Mutating a minibinder against an Endozoicomonas glutaredoxin

The target was a glutaredoxin from Endozoicomonas, with this sequence: MFKLKTVMLFLLALFVYQKWDLINNYFNPPPDFSVQHGGKVILYSAEWCGYCKETRKLLEHQNIPFYEYDIEKSAEGFKQFKRLKGKGVPLVFIGGEVVRGYDPSQILRLANEH

The starting minibinder had this sequence: SKEEEELEKSMIKLSIKKVILSKKLKEVKESGKLDEKKIEKLKDEIIGLNLEQIKILEDFKSESEEVEMYKGMFLIFNIIDIKELQ

Predicted structure:
């Protein structure tokens, strides 16, 4: 028999699990490599990446200044990508946060919070 | 009560499905391969699961203030999930 408090704690744990990257970023902010680029947004990309093209188009259409690393051609770009715990592309550093994968709504939200 | 047990089972089942689909959505977004149809399909499925949870919570009435407080918390979580996807 489930007690309501036990079920609530389990559902809360699932919610925390789903939001773990946001929670962890709050307590352990990622390194800020944007200082090297005048505080610009940083896009980590690869040449084959279709979502990276769409992300670049979004940044351009919104007039958001950004610096782009190709993680397969730039040793510094790959080093930063690993330091940001990147697992795939695109990866975007914006507003002190890391946007992992294709997520135009999160990019727009973080751009507006500046 | 039996109504509470059915609520609990449904909420757990839907929450586990949301976790599985959210993880799959993250993998697709990080793949680098352009597949907007798959992203939209996964987003719609997750939104649908949240709307189903909202309906279950709103249809369940309790005289307990504690239960009504918990319903309010989970309704907020559903709204957060939906807003993140839009």
């Amino acid at each position: 028999m489930f007690k309501l408090k036990t079920v609530m704690l389990f559902l809360l744990a699932l919610f925390v699990y789903q939001k773990w990257d946001l929670i962890n970023n709050y307590f352990n902010p990622p390194p800020d490599f944007s200082v090297q680029h005048g505080g610009k947004v940083i896009l980590y990309s690869a040449e084959w990446c279709g979502y990276c093209k769409e992300t670049r188009k979004l940044l351009e259409h919104q007039n958001i200044p950004f610096y782009e690393y190709d993680i397969e051609k730039s040793a510094e770009g790959f080093k930063q990508f690993k330091r940001l715990k990147g697992k795939g592309v695109p990866l975007v550093f914006i507003g002190g946060e890391v946007v992992r994968g294709y997520d135009p709504s999160q990019i727009l939200r973080l751009a507006n919070e500046h | 009560s039996k109504e509470e047990e059915e609520l609990e089972k449904s909420m757990i089942k839907l929450s586990i499905k949301k976790v599985i689909l959210s993880k799959k959505l993250k993998e697709v977004k990080e793949s680098g391969k352009l597949d907007e149809k798959k992203i939209e399909k996964l987003k719609d499925e997750i939104i649908g699961l949240n709307l189903e949870q909202i309906k279950i919570l709103e249809d369940f009435k309790s005289e307990s203030e504690e239960v009504e407080m918990y319903k309010g918390m989970f309704l907020i979580f559903n709204i957060i999930d939906i807003k993140e996807l839009q």

All structures and effects on binding described here were computed, and none was tested by experiment.

Mutant 1. We began with F74V and I80K, both in the binder's third helix. Phe74 had packed against the target's Met8 and Leu11, while Ile80 had no consistent contact. The pair yielded a binder predicted to grip the target far less firmly than the starting design, which stayed the current lead. No reliable pose emerged. Valine may have been too short to cover that hydrophobic patch, though the new lysine could also have contributed.

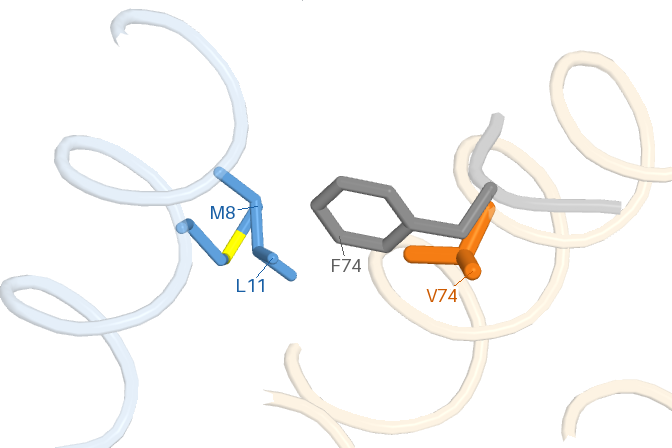
F74V beside the target's Met8 and Leu11, with the old side chain in gray, the new one in orange and target residues in blue. These views use one predicted model apiece and draw its polar contacts as dashes; only those that persist from model to model count as bonds in the text.

Mutant 2. F77Q, a turn along the same helix, replaced a ring that rested on the target's Leu12 and Phe15. Put simply, it made the binder stick less tightly in the prediction, and it was dropped. The complex could not be modeled with confidence. A polar amide was probably a poor partner for two oily side chains.

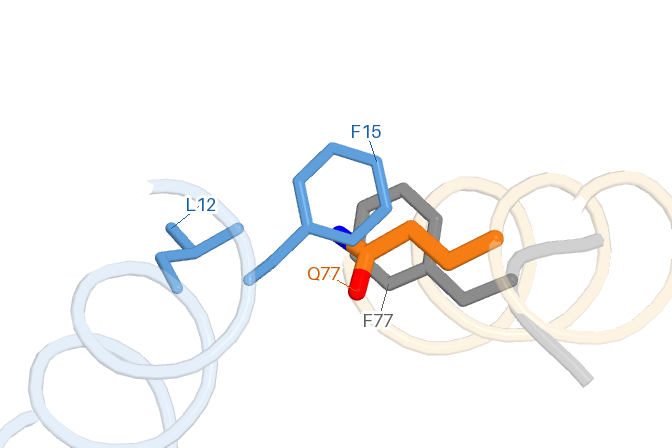
F77Q with the target's Leu12 and Phe15.

Mutant 3. Next came E36K, L57S and E84Q. The binder's loop residue Glu36 had sat near the like charge of target Glu54, Leu57 in the second helix had no steady contact, and Glu84 in the third formed a salt bridge with target Lys19. Swapping these in left an about equally good predicted binder, so the lead was unchanged. Lys36 now paired with Glu54 and packed on target Tyr102, Gln84 hydrogen-bonded to Lys19, and Ser57 made no steady contact. Some packing by the binder's Val19 and Lys29 disappeared. Gains and losses may have canceled.

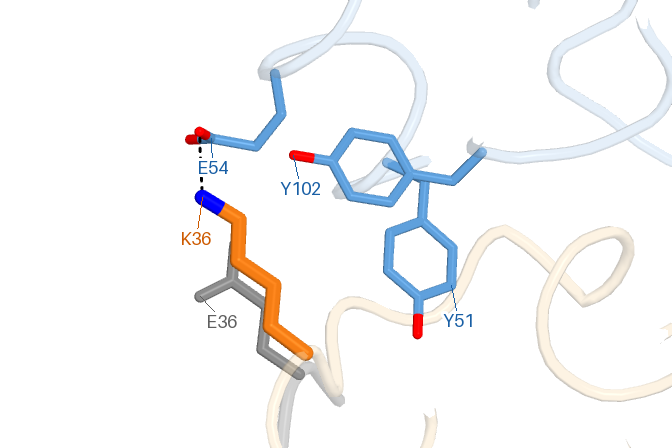
E36K with the target's Tyr51, Glu54 and Tyr102.

Mutant 4. G32E and D35I both fell in the loop after the binder's first helix. Gly32 had made backbone-to-backbone hydrogen bonds with the target's Gly50, Tyr51 and Val89, and the backbone of Asp35 bonded to Tyr51. Against the target, this form was predicted to perform far worse than the current lead and was discarded. It had no dependable pose. Such a close backbone approach may leave room only for glycine at position 32, but the two mutations could not be separated.

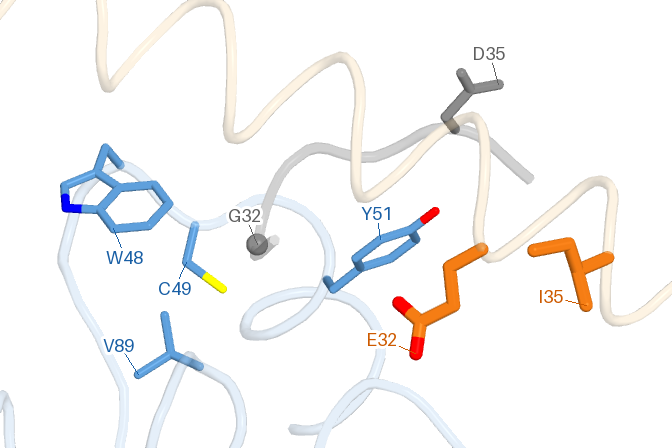
G32E and D35I laid onto the lead's pose, with the target's Trp48, Cys49, Tyr51 and Val89.

Mutant 5. Here V19Q was combined with F74W. Val19, in the binder's first helix, had packed on the target's Leu14, Tyr17 and Gln18, and Phe74 on its Met8 and Leu11. The computed effect on binding was strongly unfavorable, and neither mutation was kept. The model gave no trustworthy placement. Added polarity at 19, added bulk at 74, or both may have spoiled the fit along the target's amino-terminal helix.

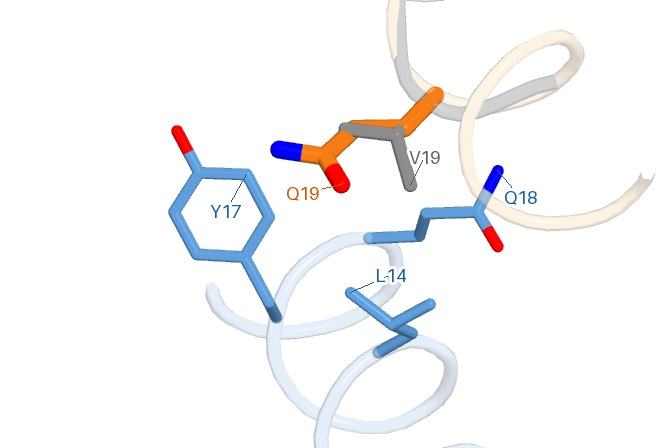
V19Q laid onto the lead's pose, with the target's Leu14, Tyr17 and Gln18.

Mutant 6. D35F changed only the binder loop residue whose backbone bonded to target Tyr51. It yielded a binder expected to grip much less firmly than the current lead, and was set aside. The binding pose was uncertain. Since the original contact used the backbone, the cause may have been indirect: a large hydrophobic ring could crowd the loop or alter its shape.

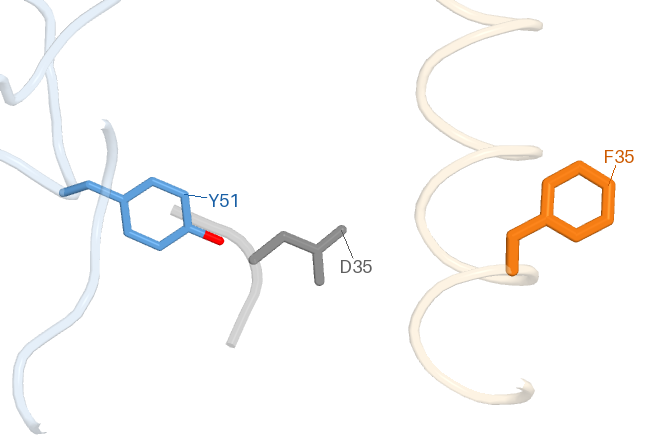
D35F laid onto the lead's pose, with the target's Tyr51.

Mutant 7. K29R and E66R introduced two arginines. Lys29, in the binder's first helix, had packed on the target's Gly101 and Tyr102, shared a backbone hydrogen bond with Tyr102 and formed a salt bridge with Asp103. Glu66, in the third helix, lay against target Lys5. In short, the pair made the modeled binder stick far less tightly, and the lead stood. No convincing pose was found. Arg66 may have repelled Lys5, or the broader tip of Arg29 may have fitted poorly.

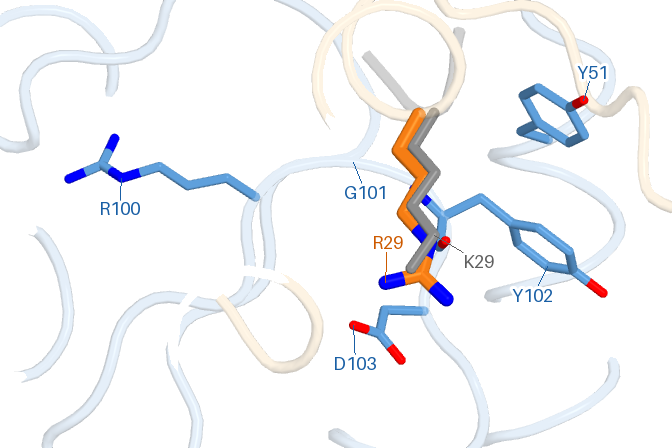
K29R laid onto the lead's pose, with the target's Tyr51, Arg100, Gly101, Tyr102 and Asp103.

Mutant 8. F74L returned to the binder's ring over target Met8 and Leu11. Swapping in leucine left a stronger predicted binder, which became the current lead. Leu74 kept both contacts and added target Leu12. The binder's Glu4, Glu36 and Val67 gained contacts with the target's Met1, Tyr102 and Met8, respectively, while Lys29 stopped packing on Tyr102. Leucine probably suited the patch in size and shape, whereas valine may have been too small and tryptophan too large, although both had come with another mutation.

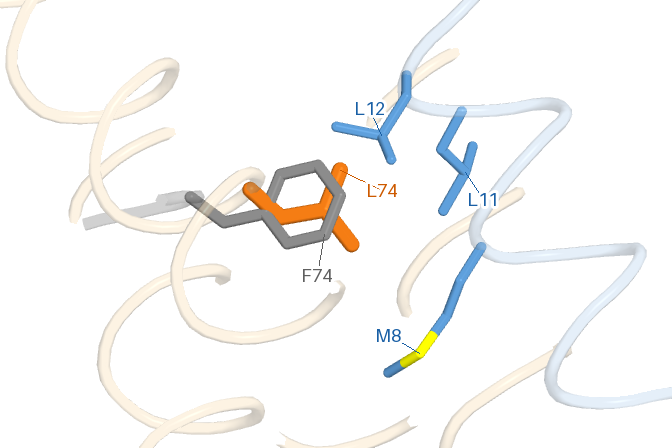
F74L with the target's Met8, Leu11 and Leu12.

Mutant 9. E8F, I12L and K18Y all lay in the binder's first helix. Glu8 had packed on the target's Lys3, Leu4 and Val7, with a salt bridge to Lys3 and a hydrogen bond to the Leu4 backbone. Ile12 rested on target Val7, and Lys18 grazed target Gln18. This form performed far worse than the current lead in the prediction and went no further. Phe8 packed on target Phe2 and Val7, Leu12 merely brushed target Phe10, and Tyr18 packed on Gln18. The binder's Glu4, Val19 and Glu30 also lost contacts. The new ring packing apparently did not make up for the lost polar bonds and looser fit.

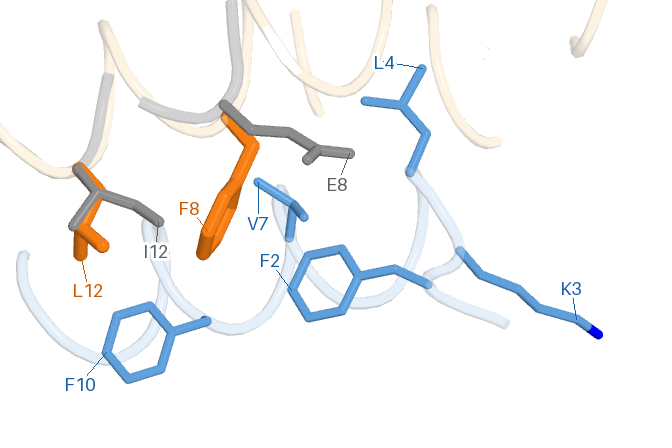
E8F and I12L with the target's Phe2, Lys3, Leu4, Val7 and Phe10.

Mutant 10. S64D altered a binder loop residue that lay against target Met1. Its predicted effect on binding was essentially nil, and it was not carried forward. Asp64 formed a salt bridge with target Lys5 instead. The binder's Lys29 regained its packing on target Tyr102, while Glu30 lost target Gly88. A charge pair at the edge of an interface may add little, since water competes for both partners.

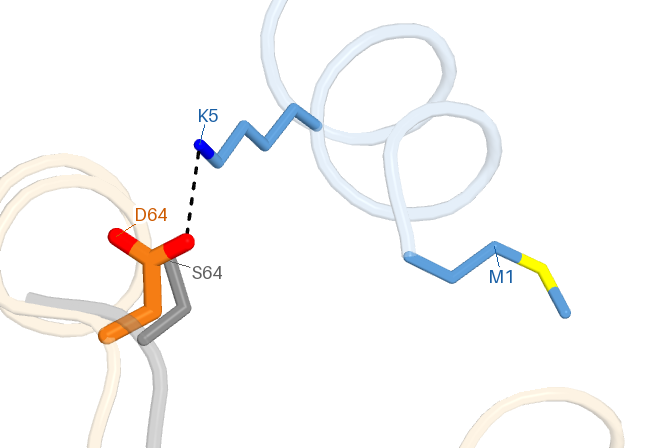
S64D with the target's Met1 and Lys5.

Mutant 11. L7E, Y70R and F77I came together. In the binder's first helix, Leu7 had lightly touched target Leu4 and Met8. In the third, Tyr70 covered the target's Lys5, Met8, Leu9 and Leu12, and Phe77 its Leu12 and Phe15. The trio yielded a binder predicted to grip far less firmly, so mutant 8 remained the lead. No pose could be trusted. Two new charges beside a largely hydrophobic surface were plausible causes, as was the loss of the ring at 77.

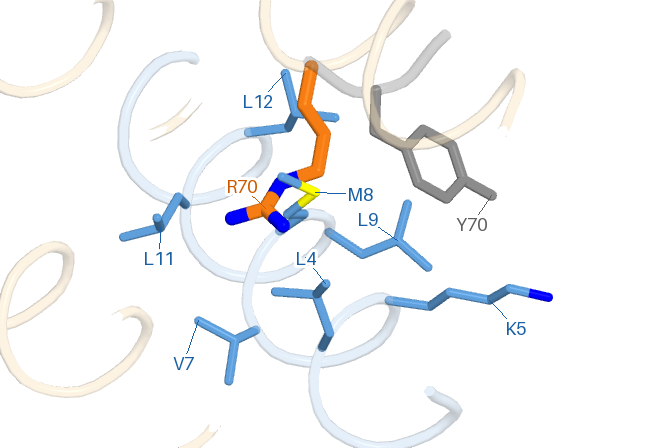
Y70R laid onto the lead's pose, with the target's Leu4, Lys5, Val7, Met8, Leu9, Leu11 and Leu12.

Mutant 12. L57E changed a residue in the binder's second helix that only just reached target Met8. Put simply, it made the binder stick far less tightly in the model, and it was dropped. The placement was unreliable, and so faint a contact hardly explained the result. Serine had been tolerated here in mutant 3, so the trouble may have been a charge near hydrophobic packing, perhaps within the binder itself.

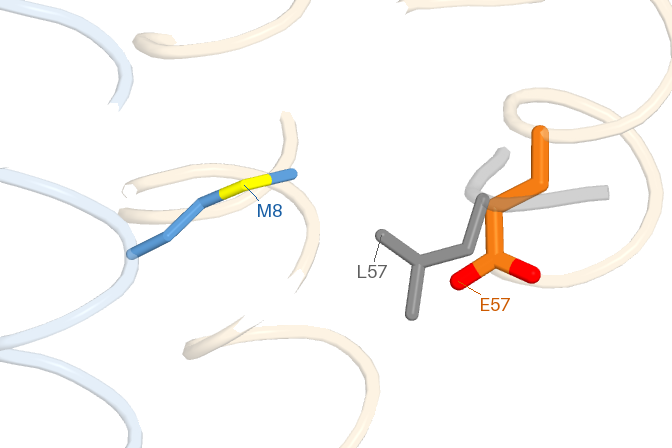
L57E laid onto the lead's pose, with the target's Met8.

Mutant 13. K18E and V19A changed neighbors in the binder's first helix. Lys18 had skimmed target Gln18, and Val19 packed on target Leu14 and Gln18. Swapping in both left a much weaker predicted binder, and the lead held. No well-defined pose resulted. Alanine may have left a gap against Leu14, consistent with a need for hydrophobic bulk at 19, but the charge reversal could have mattered too.

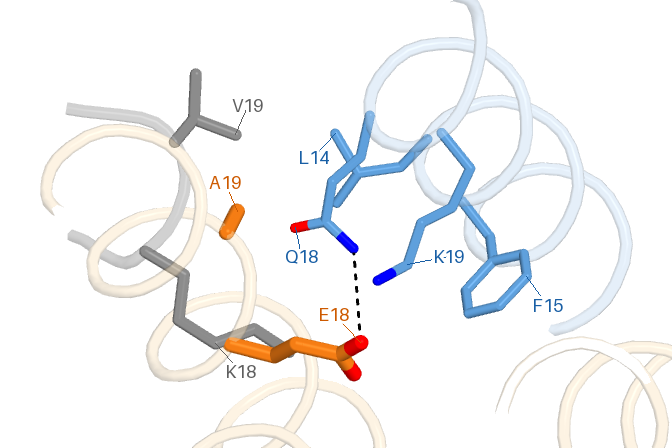
V19A and K18E with the target's Leu14, Phe15, Gln18 and Lys19.

Mutant 14. This one combined K26Y, I39R and L57E. Lys26, in the binder's first helix, had formed a salt bridge with target Asp21 while lying near the like charge of target Lys87. In the second helix, Ile39 packed on target Tyr51 and Leu57 grazed target Met8. This form was computed to perform far worse than the current lead and was discarded. Its pose was unresolved. L57E alone had done comparable damage, so little could be concluded about the other two mutations.

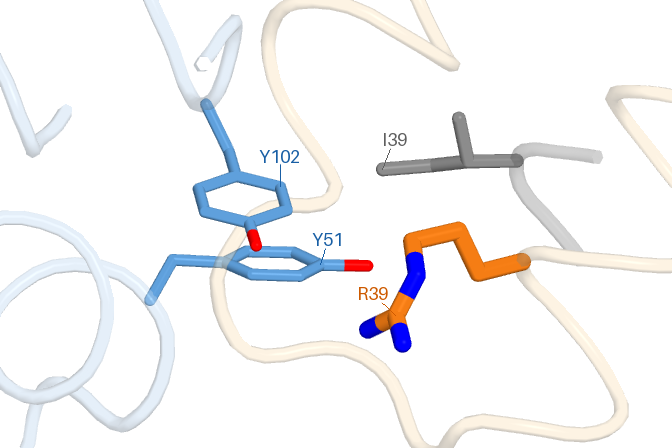
I39R laid onto the lead's pose, with the target's Tyr51 and Tyr102.

Mutant 15. V67F and Y70L sat a turn apart in the binder's third helix. Val67 had packed on the target's Leu4, Lys5 and Met8, and Tyr70 on its Lys5, Met8, Leu9 and Leu12. The predicted effect on binding was favorable, and this mutant, still carrying F74L, became the current lead. Phe67 only brushed Leu4, while Leu70 packed on Leu4 and Met8. The binder's Ile12, Val19 and Met69 gained packing on the target's Phe10, Tyr17 and Met8, respectively, as Glu4 and Glu8 lost contacts near the target's amino terminus. The mutated positions themselves touched less, so the benefit may have come from the helices settling differently.

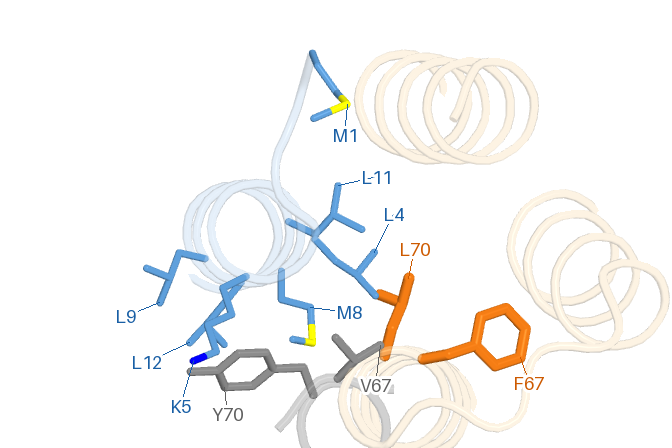
Y70L and V67F with the target's Met1, Leu4, Lys5, Met8, Leu9, Leu11 and Leu12.

Mutant 16. D35T and E36D in the binder's loop were joined by E66Q in its third helix. Asp35 had bonded to target Tyr51 through its backbone, Glu36 packed on and hydrogen-bonded to target Tyr102, and Glu66 packed on target Leu4 and Lys5, forming a salt bridge with the latter. Together they yielded a binder predicted to grip more firmly than the current lead, and all were kept. Thr35 retained the backbone bond and added a side-chain hydrogen bond to Tyr51. Asp36 had no steady contact, and Gln66 kept the packing without the salt bridge. The binder's Glu84 gained a backbone bond to target Gln106, while Lys33 lost one to Tyr51. Small, polar threonine may have suited the loop where isoleucine and phenylalanine had not, though no mutation here was tested alone.

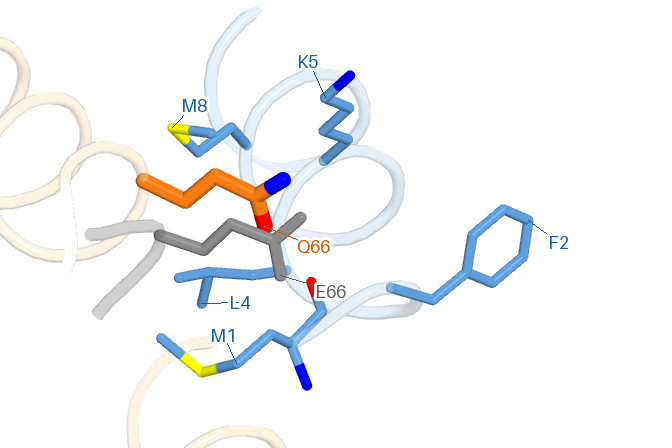
E66Q with the target's Met1, Phe2, Leu4, Lys5 and Met8.

The best design overall was mutant 16, carrying D35T, E36D, E66Q, V67F, Y70L and F74L. It had a confidently modeled interface and was predicted to bind far better than the starting design.

Its sequence was: SKEEEELEKSMIKLSIKKVILSKKLKEVKESGKLTDKKIEKLKDEIIGLNLEQIKILEDFKSESEQFEMLKGMLLIFNIIDIKELQ

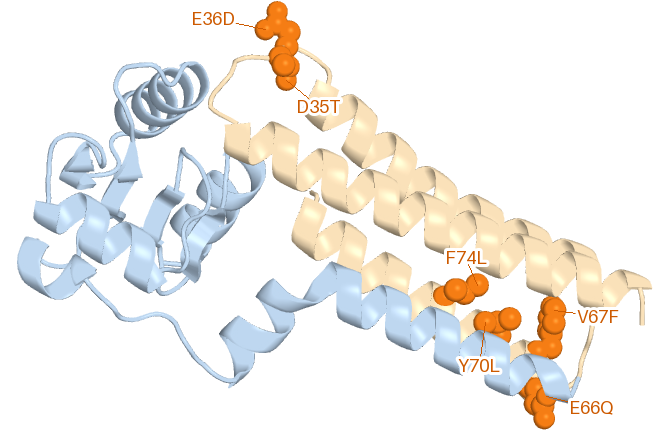
The whole final complex, with the target in pale blue, the binder in pale orange and the side chains that differ from the start as orange spheres.

What did this target want from a binder? The predictions favored hydrophobic cover for the target's amino-terminal helix, from Leu4 to Tyr17. In the final model this came from the binder's Ile12, Val19, Phe67, Met69, Leu70, Met73, Phe77 and Ile80. Leucine was preferred at binder position 74, although it was no longer a clear contact in that model, and phenylalanine beat glutamine at 77.

Around the target's Gly50, Tyr51 and Val89, the predictions favored a close-fitting binder loop, with glycine at 32, a small polar residue at 35, and Leu34 and Ile39 against Tyr51. The binder's Lys29 and Glu30 added backbone bonds to target Tyr102 and Val89. Binder Lys29 and Lys43 paired with target Asp103, and binder Asp81 and Glu84 with target Lys19, though mutants that added salt bridges at 36 or 64 brought no net predicted gain.

The clearest things to avoid in the binder were a bulky ring at 35, a negative charge at 57 and a polar amide at 77. Less certainly, because these came in combinations, the predictions also disfavored replacing Gly32, shrinking Val19 or making it polar, and putting arginine at 66 or 70.